Student: The target is a MarR family winged helix-turn-helix transcriptional regulator from Clostridioides difficile.

Target sequence: MNSNSEEKLNDVFLQLMRIYFIRTHFYFDKLGLYHGQPQILFSLKMKDGQSQKELADKRKVKASTTTVMIKRMEKAGLVERKQDEKDQRVSRIFLTDKGLEICNKVEEFNKELERDFF

Starting binder: SMDVEDKIIALSQGFIKKQKAKLAKSDSPKAKELYARLDDLQERLDNIVDSDEPFEDVMEKILDVLEEANAIIKER

Predicted structure:
């Protein structure tokens, strides 16, 4: 593949990324979601009651950033915190009914987007 | 399963990493310069991802990084 063909492929990639971002932004804005929140919701749907450390460990972001994201999600009613029964220094994070509802809507959008683009 | 936002981020990171790998095959001063500039963009992308911001703000910043990376690649 020559350099002209590589440039055309890169330009196509960027055009697809722009469309992909526009579709995703429109949908997430409709749901009121912040960056990183869908991943936390999916993680909790797979395993509810995780610690903040467990949630942070699965991400490519700092633990302090994850803490701020969880606090914002709590204020939005997507999750709730409870102290661990055996170790009161540990907070456990649980999906609320609202959080699960939003998570399911995002999953449906993900399936639609994958069908259309992949 | 990976969500749409995680896929967007992974594709963006992968684009830069792939271009850096192609440049790493050359010993030329130009290739080394372009590699270093892409490495700076990769760090900038990591910082964008490591934030608590509205999705639209993060999306705009990621697109800016990808546009800059593509412009650097065209200087080859």
């Amino acid at each position: 593949m020559n350099s002209n063909s590589e440039e055309k492929l890169n330009d196509v990639f960027l055009q697809l990324m722009r469309i992909y971002f526009i579709r995703t932004h429109f949908y997430f804005d409709k749901l009121g979601l912040y960056h990183g929140q869908p991943q936390i919701l999916f993680s909790l749907k797979m395993k509810d009651g995780q610690s903040q450390k467990e949630l942070a460990d699965k991400r490519k972001v700092k633990a302090s950033t994850t803490t701020v994201m969880i606090k914002r999600m709590e204020k939005a009613g997507l999750v709730e915190r409870k102290q661990d029964e055996k170790d009161q220094r540990v907070s456990r994070i649980f999906l609320t009914d609202k959080g699960l509802e939003i998570c399911n809507k995002v999953e449906e959008f993900n399936k639609e987007l994958e069908r259309d683009f992949f | 399963s990976m969500d749409v936002e995680d896929k967007i981020i992974a594709l963006s990171q992968g684009f830069i990493k792939k271009q850096k790998a192609k440049l790493a095959k050359s010993d030329s001063p130009k290739a080394k310069e372009l590699y270093a500039r892409l490495d700076d963009l990769q760090e900038r992308l990591d910082n964008i991802v490591d934030s608590d911001e509205p999705f639209e703000d993060v999306m705009e910043k990621i697109l800016d990084v990808l546009e800059e990376a593509n412009a650097i690649i065209k200087e080859r």

Tutor: Every structure and every change in binding here is computed, not measured.

Student: Is V4A likely to strengthen binding?

Tutor: Yes, likely. In the binder's first helix, valine touches the target's Y20, T24, N110 and L113. Alanine keeps the T24 contact and the backbone hydrogen bond to N110. Fewer contacts hardly explain a gain, though a smaller side chain may let the helix settle more comfortably. This mutant becomes the parent sequence.

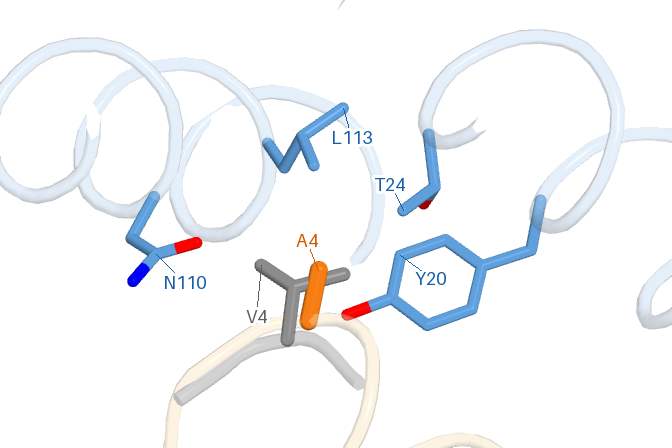
V4A, with the old side chain gray, the new one orange and target residues Y20, T24, N110 and L113 blue. Only one of the repeated predictions is pictured each time, with dashes for its possible hydrogen bonds; the text counts only contacts that most of the models share.

Student: Give me a call on D50R: keep, cut, or indifferent?

Tutor: Cut; predicted binding worsens sharply. This loop aspartate rests against the target's V61 and K62, hydrogen bonding to T65 and the K62 backbone. Arginine retains only the V61 contact, and its positive charge probably sits poorly beside a lysine.

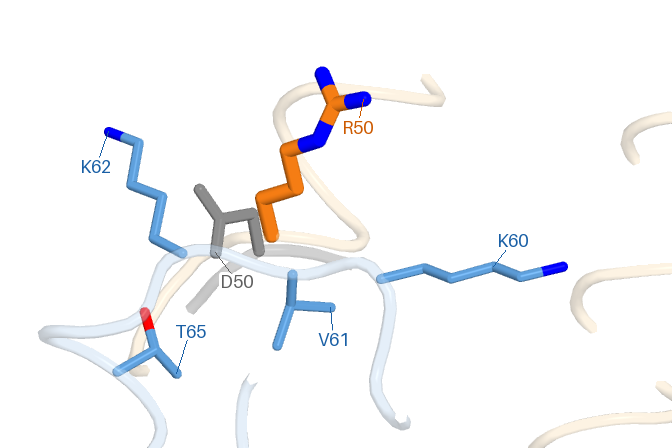
D50R beside target residues K60, V61, K62 and T65.

Student: After K7R, does the binder bind the target more or less avidly?

Tutor: Apparently neither; modelled binding looks unchanged. Both side chains extend from the first helix to touch the target's Y20 and form a salt bridge with its E114. Arginine also reaches target F118, to no evident benefit, so lysine stays.

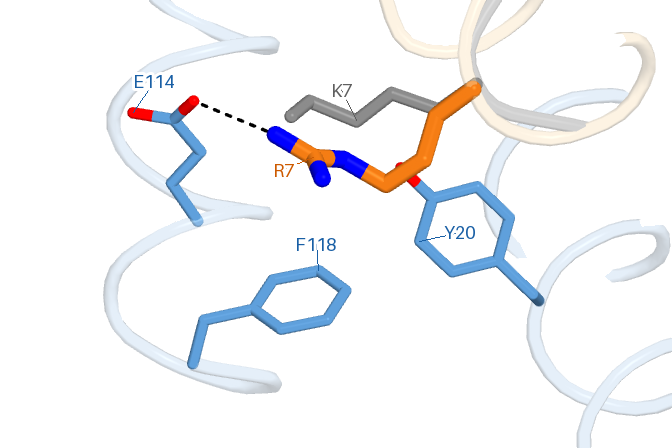
K7R with the target's Y20, E114 and F118.

Student: Describe the change in predicted affinity resulting from D50N.

Tutor: Predicted affinity falls steeply. Asparagine still touches the target's V61 and bonds to the K62 backbone, but its link to T65 now comes from its own backbone. Since the shape is so similar, I infer that aspartate's charged carboxylate matters.

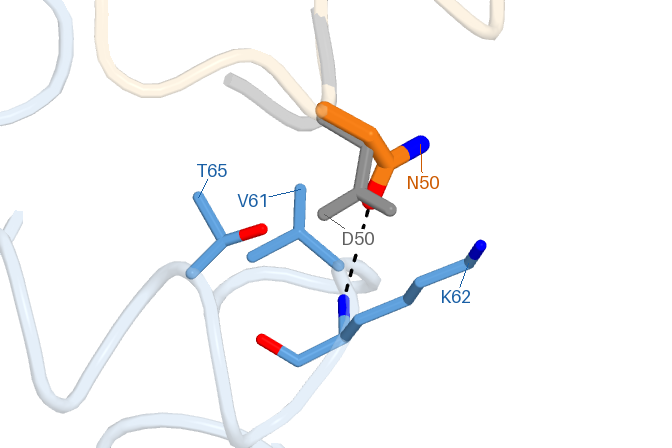
D50N near V61, K62 and T65 of the target.

Student: Verdict on F15T?

Tutor: Strongly detrimental, by prediction. Phenylalanine in the first helix lies against the target's N10 and F13, whereas threonine only grazes N10. Binder L11 also loses target M17. A small polar group may cover this largely greasy surface poorly.

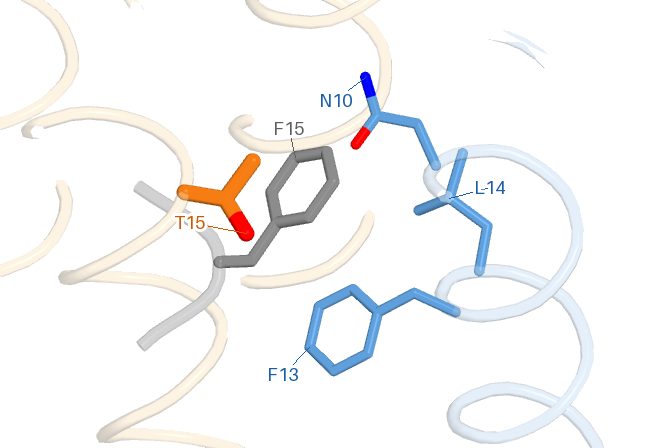
F15T facing target residues N10, F13 and L14.

Student: Is V49D likely to strengthen binding?

Tutor: Yes, likely. The loop valine offers only a backbone hydrogen bond to the target's H35. Aspartate bonds to H35 and adds a salt bridge with target R59, plausibly the source of the gain, although contacts shift elsewhere too. The parent sequence now carries V4A/V49D.

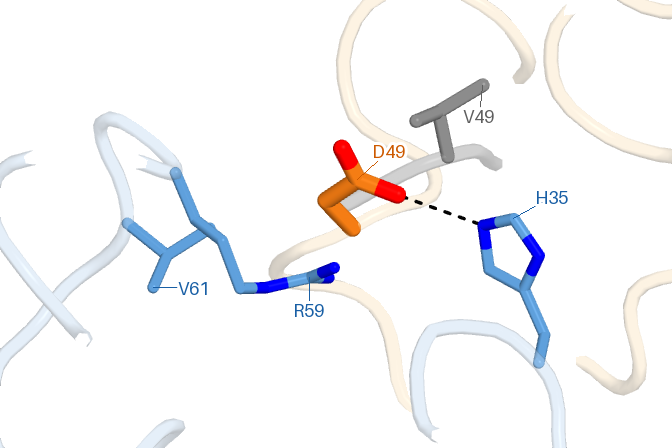
V49D among the target's H35, R59 and V61.

Student: Keep, cut, or indifferent on F15V?

Tutor: Indifferent; computed binding is flat, and phenylalanine stays. In this parent sequence it contacts the target's N10, F13 and L14, while valine contacts F13 and M17. Valine is about threonine's size, which suggests the earlier problem is polarity, though the parent sequences differ.

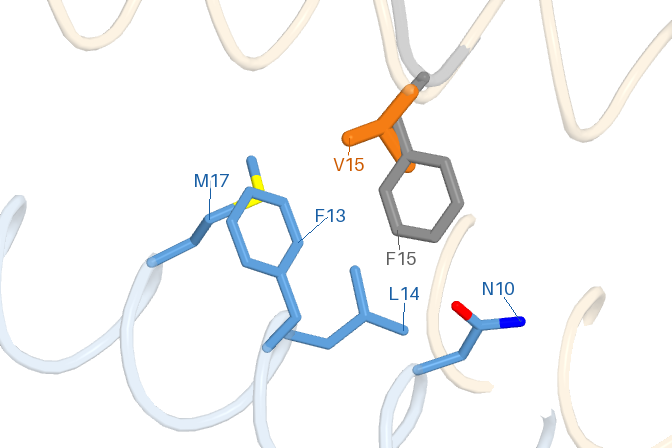
F15V alongside target residues N10, F13, L14 and M17.

Student: With F15M, is binding more or less avid?

Tutor: Neither, the predictions suggest. Methionine keeps the target's N10 and L14 but gives up F13. Another hydrophobic side chain serves, so the aromatic ring seems dispensable, but the edit offers no gain to carry forward.

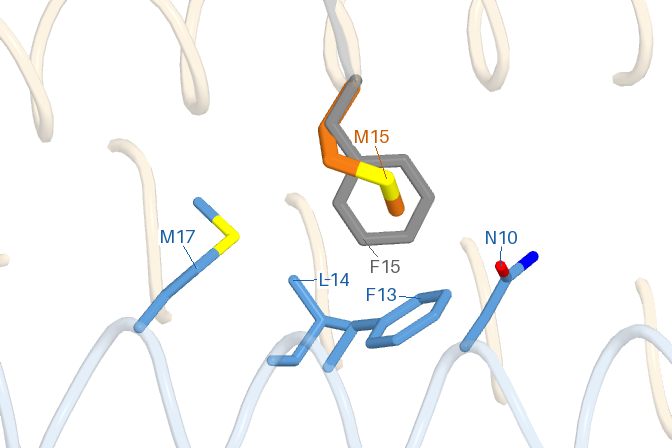
F15M with N10, F13, L14 and M17 on the target.

Student: How does predicted affinity respond to I48Y?

Tutor: It drops a long way. Either residue touches the target's H35 from the binder's loop. With tyrosine, however, binder D49 loses its bonds to target H35 and R59, and binder D50 loses target V61. The bulky ring probably displaces its neighbors.

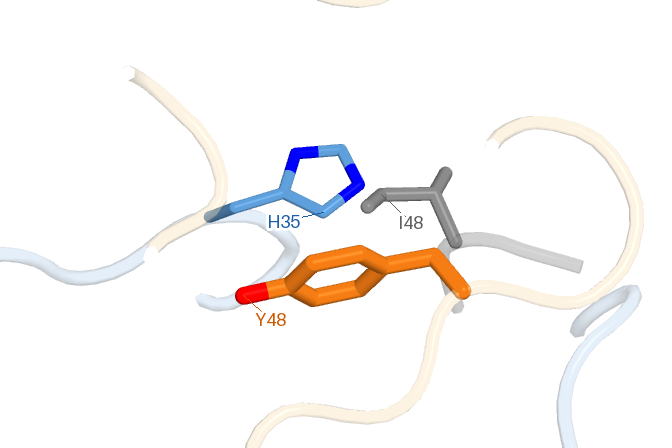
I48Y next to the target's H35.

Student: Your verdict on E5R?

Tutor: Predicted to be highly detrimental. Glutamate in the first helix contacts the target's F28 and H35 and hydrogen bonds to the histidine. The mutant yields no reliable bound structure, so its contacts are unknown. A longer, positive side chain may be unable to replace that bond.

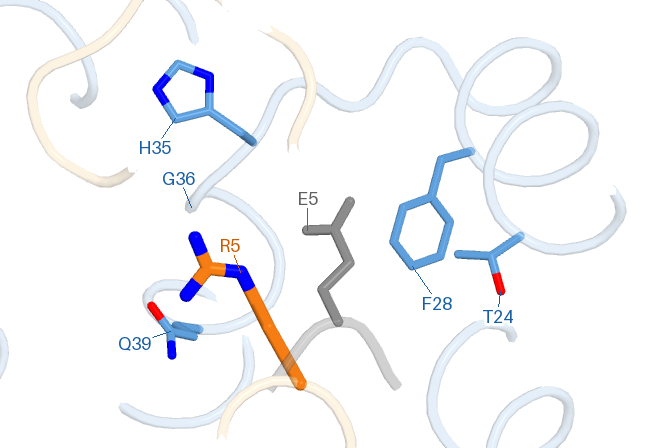
E5R amid target residues T24, F28, H35, G36 and Q39.

Student: Is D50T likely to strengthen binding?

Tutor: No, it probably weakens it greatly. Threonine merely brushes the target's T65, losing aspartate's hydrogen bonds there and to the K62 backbone. A hydroxyl seems a poor substitute for the carboxylate.

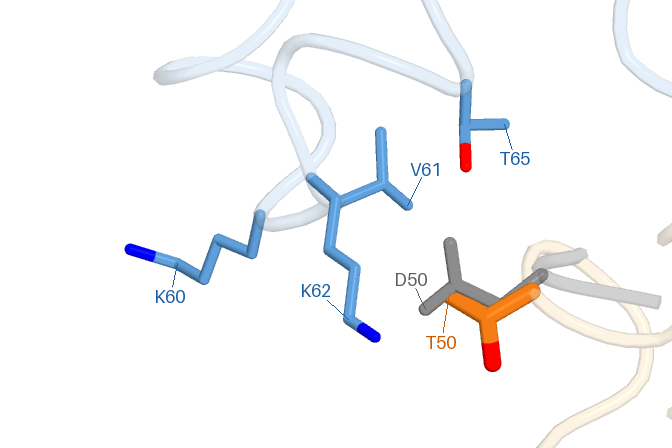
D50T with the target's K60, V61, K62 and T65.

Student: Give me a call on K74L.

Tutor: Indifferent; predicted binding is level. Near the end of the binder's third helix, lysine touches the target's E7 and pairs with its D11. Leucine trades that salt bridge for contact with target N4, so the bridge looks expendable. The parent sequence keeps lysine.

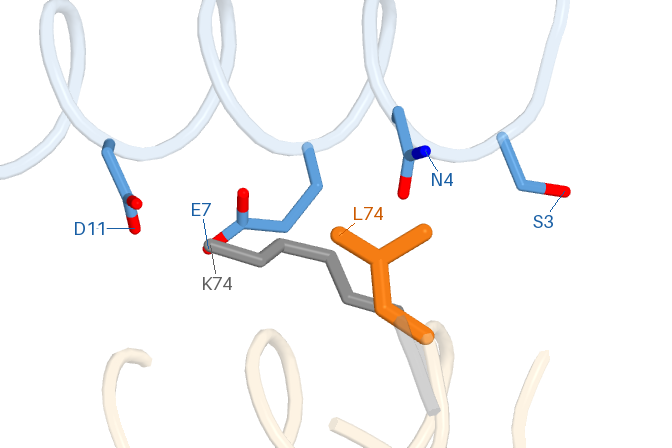
K74L near target residues S3, N4, E7 and D11.

Student: After L66Y, does the binder hold on more or less avidly?

Tutor: Much less avidly, the model suggests. Leucine in the third helix makes a hydrophobic contact with the target's L14. With tyrosine, the binder cannot be placed with any confidence. The larger, polar-tipped ring may not fit, though there are no dependable contacts to confirm that.

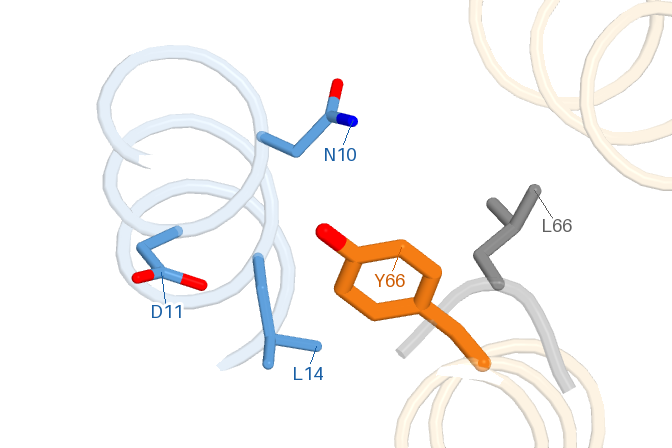
L66Y opposite the target's N10, D11 and L14.

Student: Describe what D50S does to predicted affinity.

Tutor: It falls, though less than with the other replacements here so far. Serine only skims the target's T65 and makes none of aspartate's hydrogen bonds. Binder D49 picks up target V61, but the contacts don't clearly explain the milder loss.

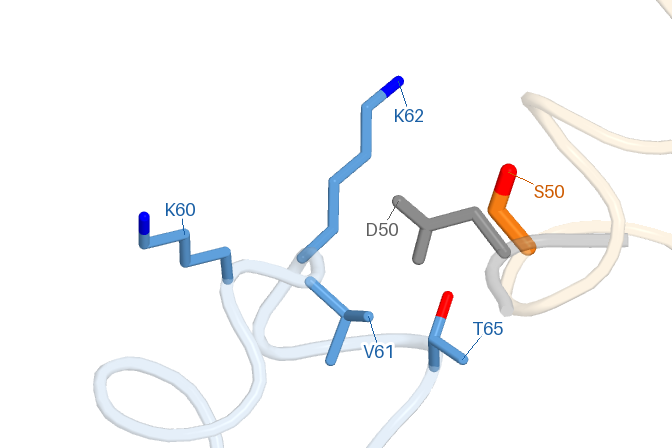
D50S beside K60, V61, K62 and T65 of the target.

Student: Verdict on E67T?

Tutor: Neutral, as computed, so glutamate stays. From the third helix it touches the target's L14 and forms a salt bridge with its R18. Threonine instead hydrogen bonds to R18, suggesting that an uncharged polar partner is enough here.

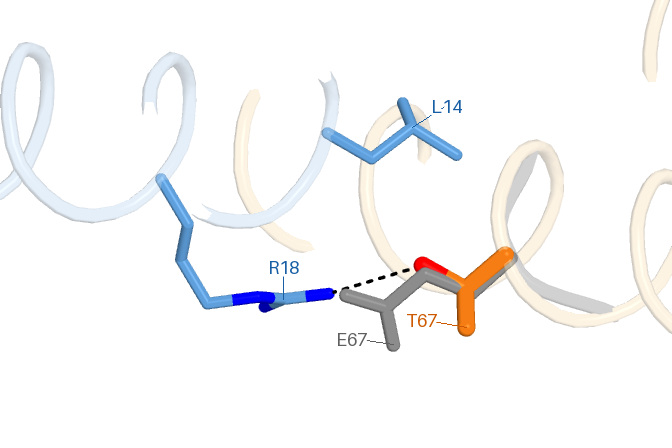
E67T with target residues L14 and R18.

Student: Is E5I likely to strengthen binding?

Tutor: No, it probably weakens it. Isoleucine keeps the target's F28 and gains T24, but loses H35 and the hydrogen bond to it. Hydrophobic contact apparently cannot compensate. Together with the arginine mutant, this suggests glutamate suits the histidine.

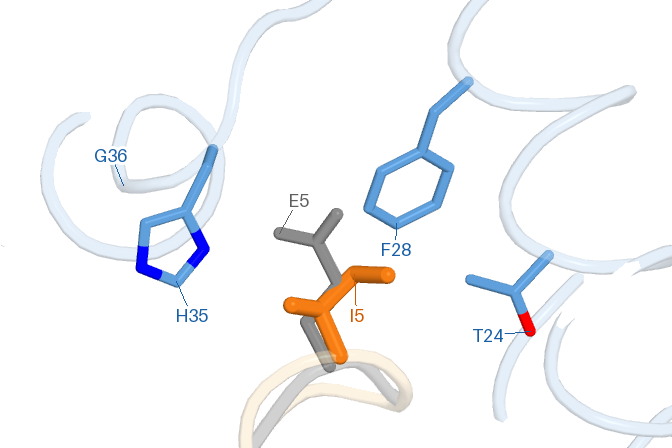
E5I among the target's T24, F28, H35 and G36.

Student: Keep, cut, or indifferent on K18R?

Tutor: Indifferent; modelled binding hardly moves, and lysine remains. Arginine preserves this first-helix position's salt bridge with the target's E6 but drops the hydrogen bond to its N10. That bond seems to contribute little.

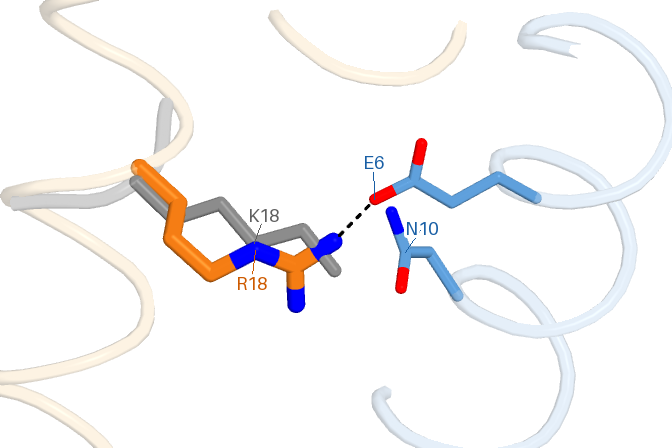
K18R facing target residues E6 and N10.

Student: Does D50Y make binding more or less avid?

Tutor: Far less avid, by prediction. Tyrosine leans on the target's K62 but loses V61 and the hydrogen bonds to T65 and the K62 backbone. The ring evidently cannot reproduce aspartate's polar fit.

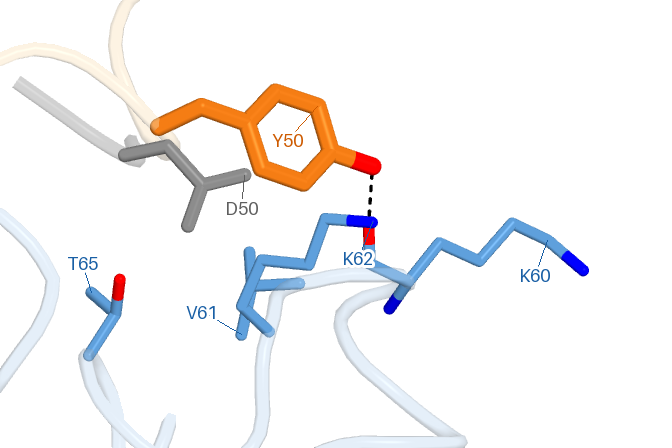
D50Y with target residues K60, V61, K62 and T65.

Student: Describe the change in predicted affinity from D50N, now that the parent sequence includes V49D.

Tutor: Predicted affinity again falls sharply. This time asparagine makes only glancing contact with the target's K60, V61 and T65, without aspartate's hydrogen bonds. The acid next door at binder position 49 does not appear to compensate.

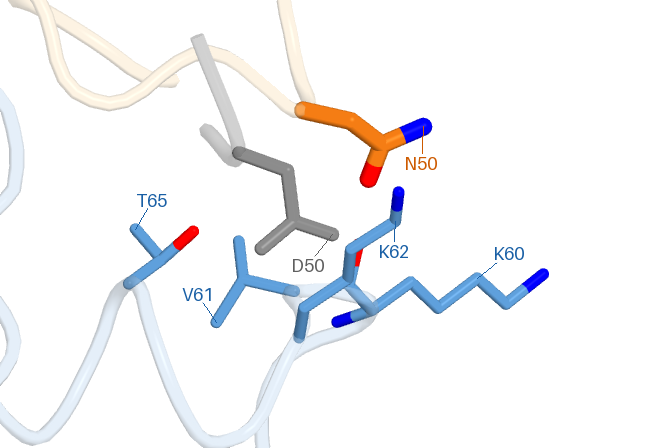
D50N near the target's K60, V61, K62 and T65.

Student: Which design comes out best overall?

Tutor: The V4A/V49D mutant, which is predicted to bind far better than the starting binder and has a confidently modelled interface.

Its sequence: SMDAEDKIIALSQGFIKKQKAKLAKSDSPKAKELYARLDDLQERLDNIDDSDEPFEDVMEKILDVLEEANAIIKER

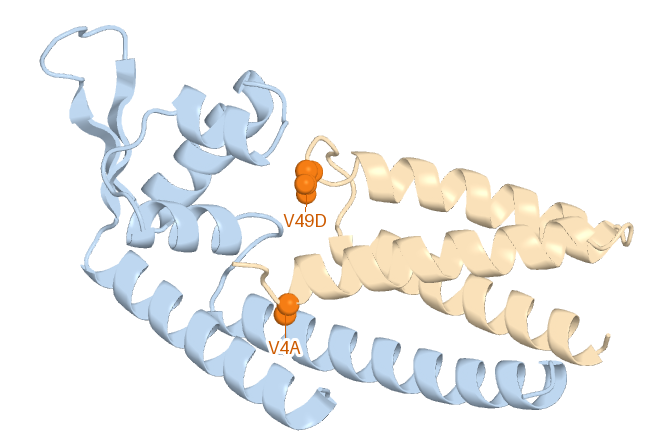
The whole final complex, with the target pale blue, the binder pale orange and the side chains that differ from the start as orange spheres.

Student: So what does this target want from a binder?

Tutor: The predictions favor acidic side chains at three binder positions: D50 against the target's K62 backbone and T65, D49 against its H35 and R59, and E5 against H35. D50 looks especially exacting, since every replacement tried is worse, even asparagine.

Along the helices, they favor alanine over valine at binder position 4, a hydrophobic residue at 15 and leucine at 66, opposite the target's L14. Binder I8, M59 and L63 also meet the target's F21, though they are untested. The salt-bridging positions tried look more forgiving: lysine or arginine serves at 7 and 18, and either 67 or 74 can lose its charge.

They argue against tyrosine at 48 or 66, threonine at 15, and giving up the acid at 5 or 50, particularly for a positive charge.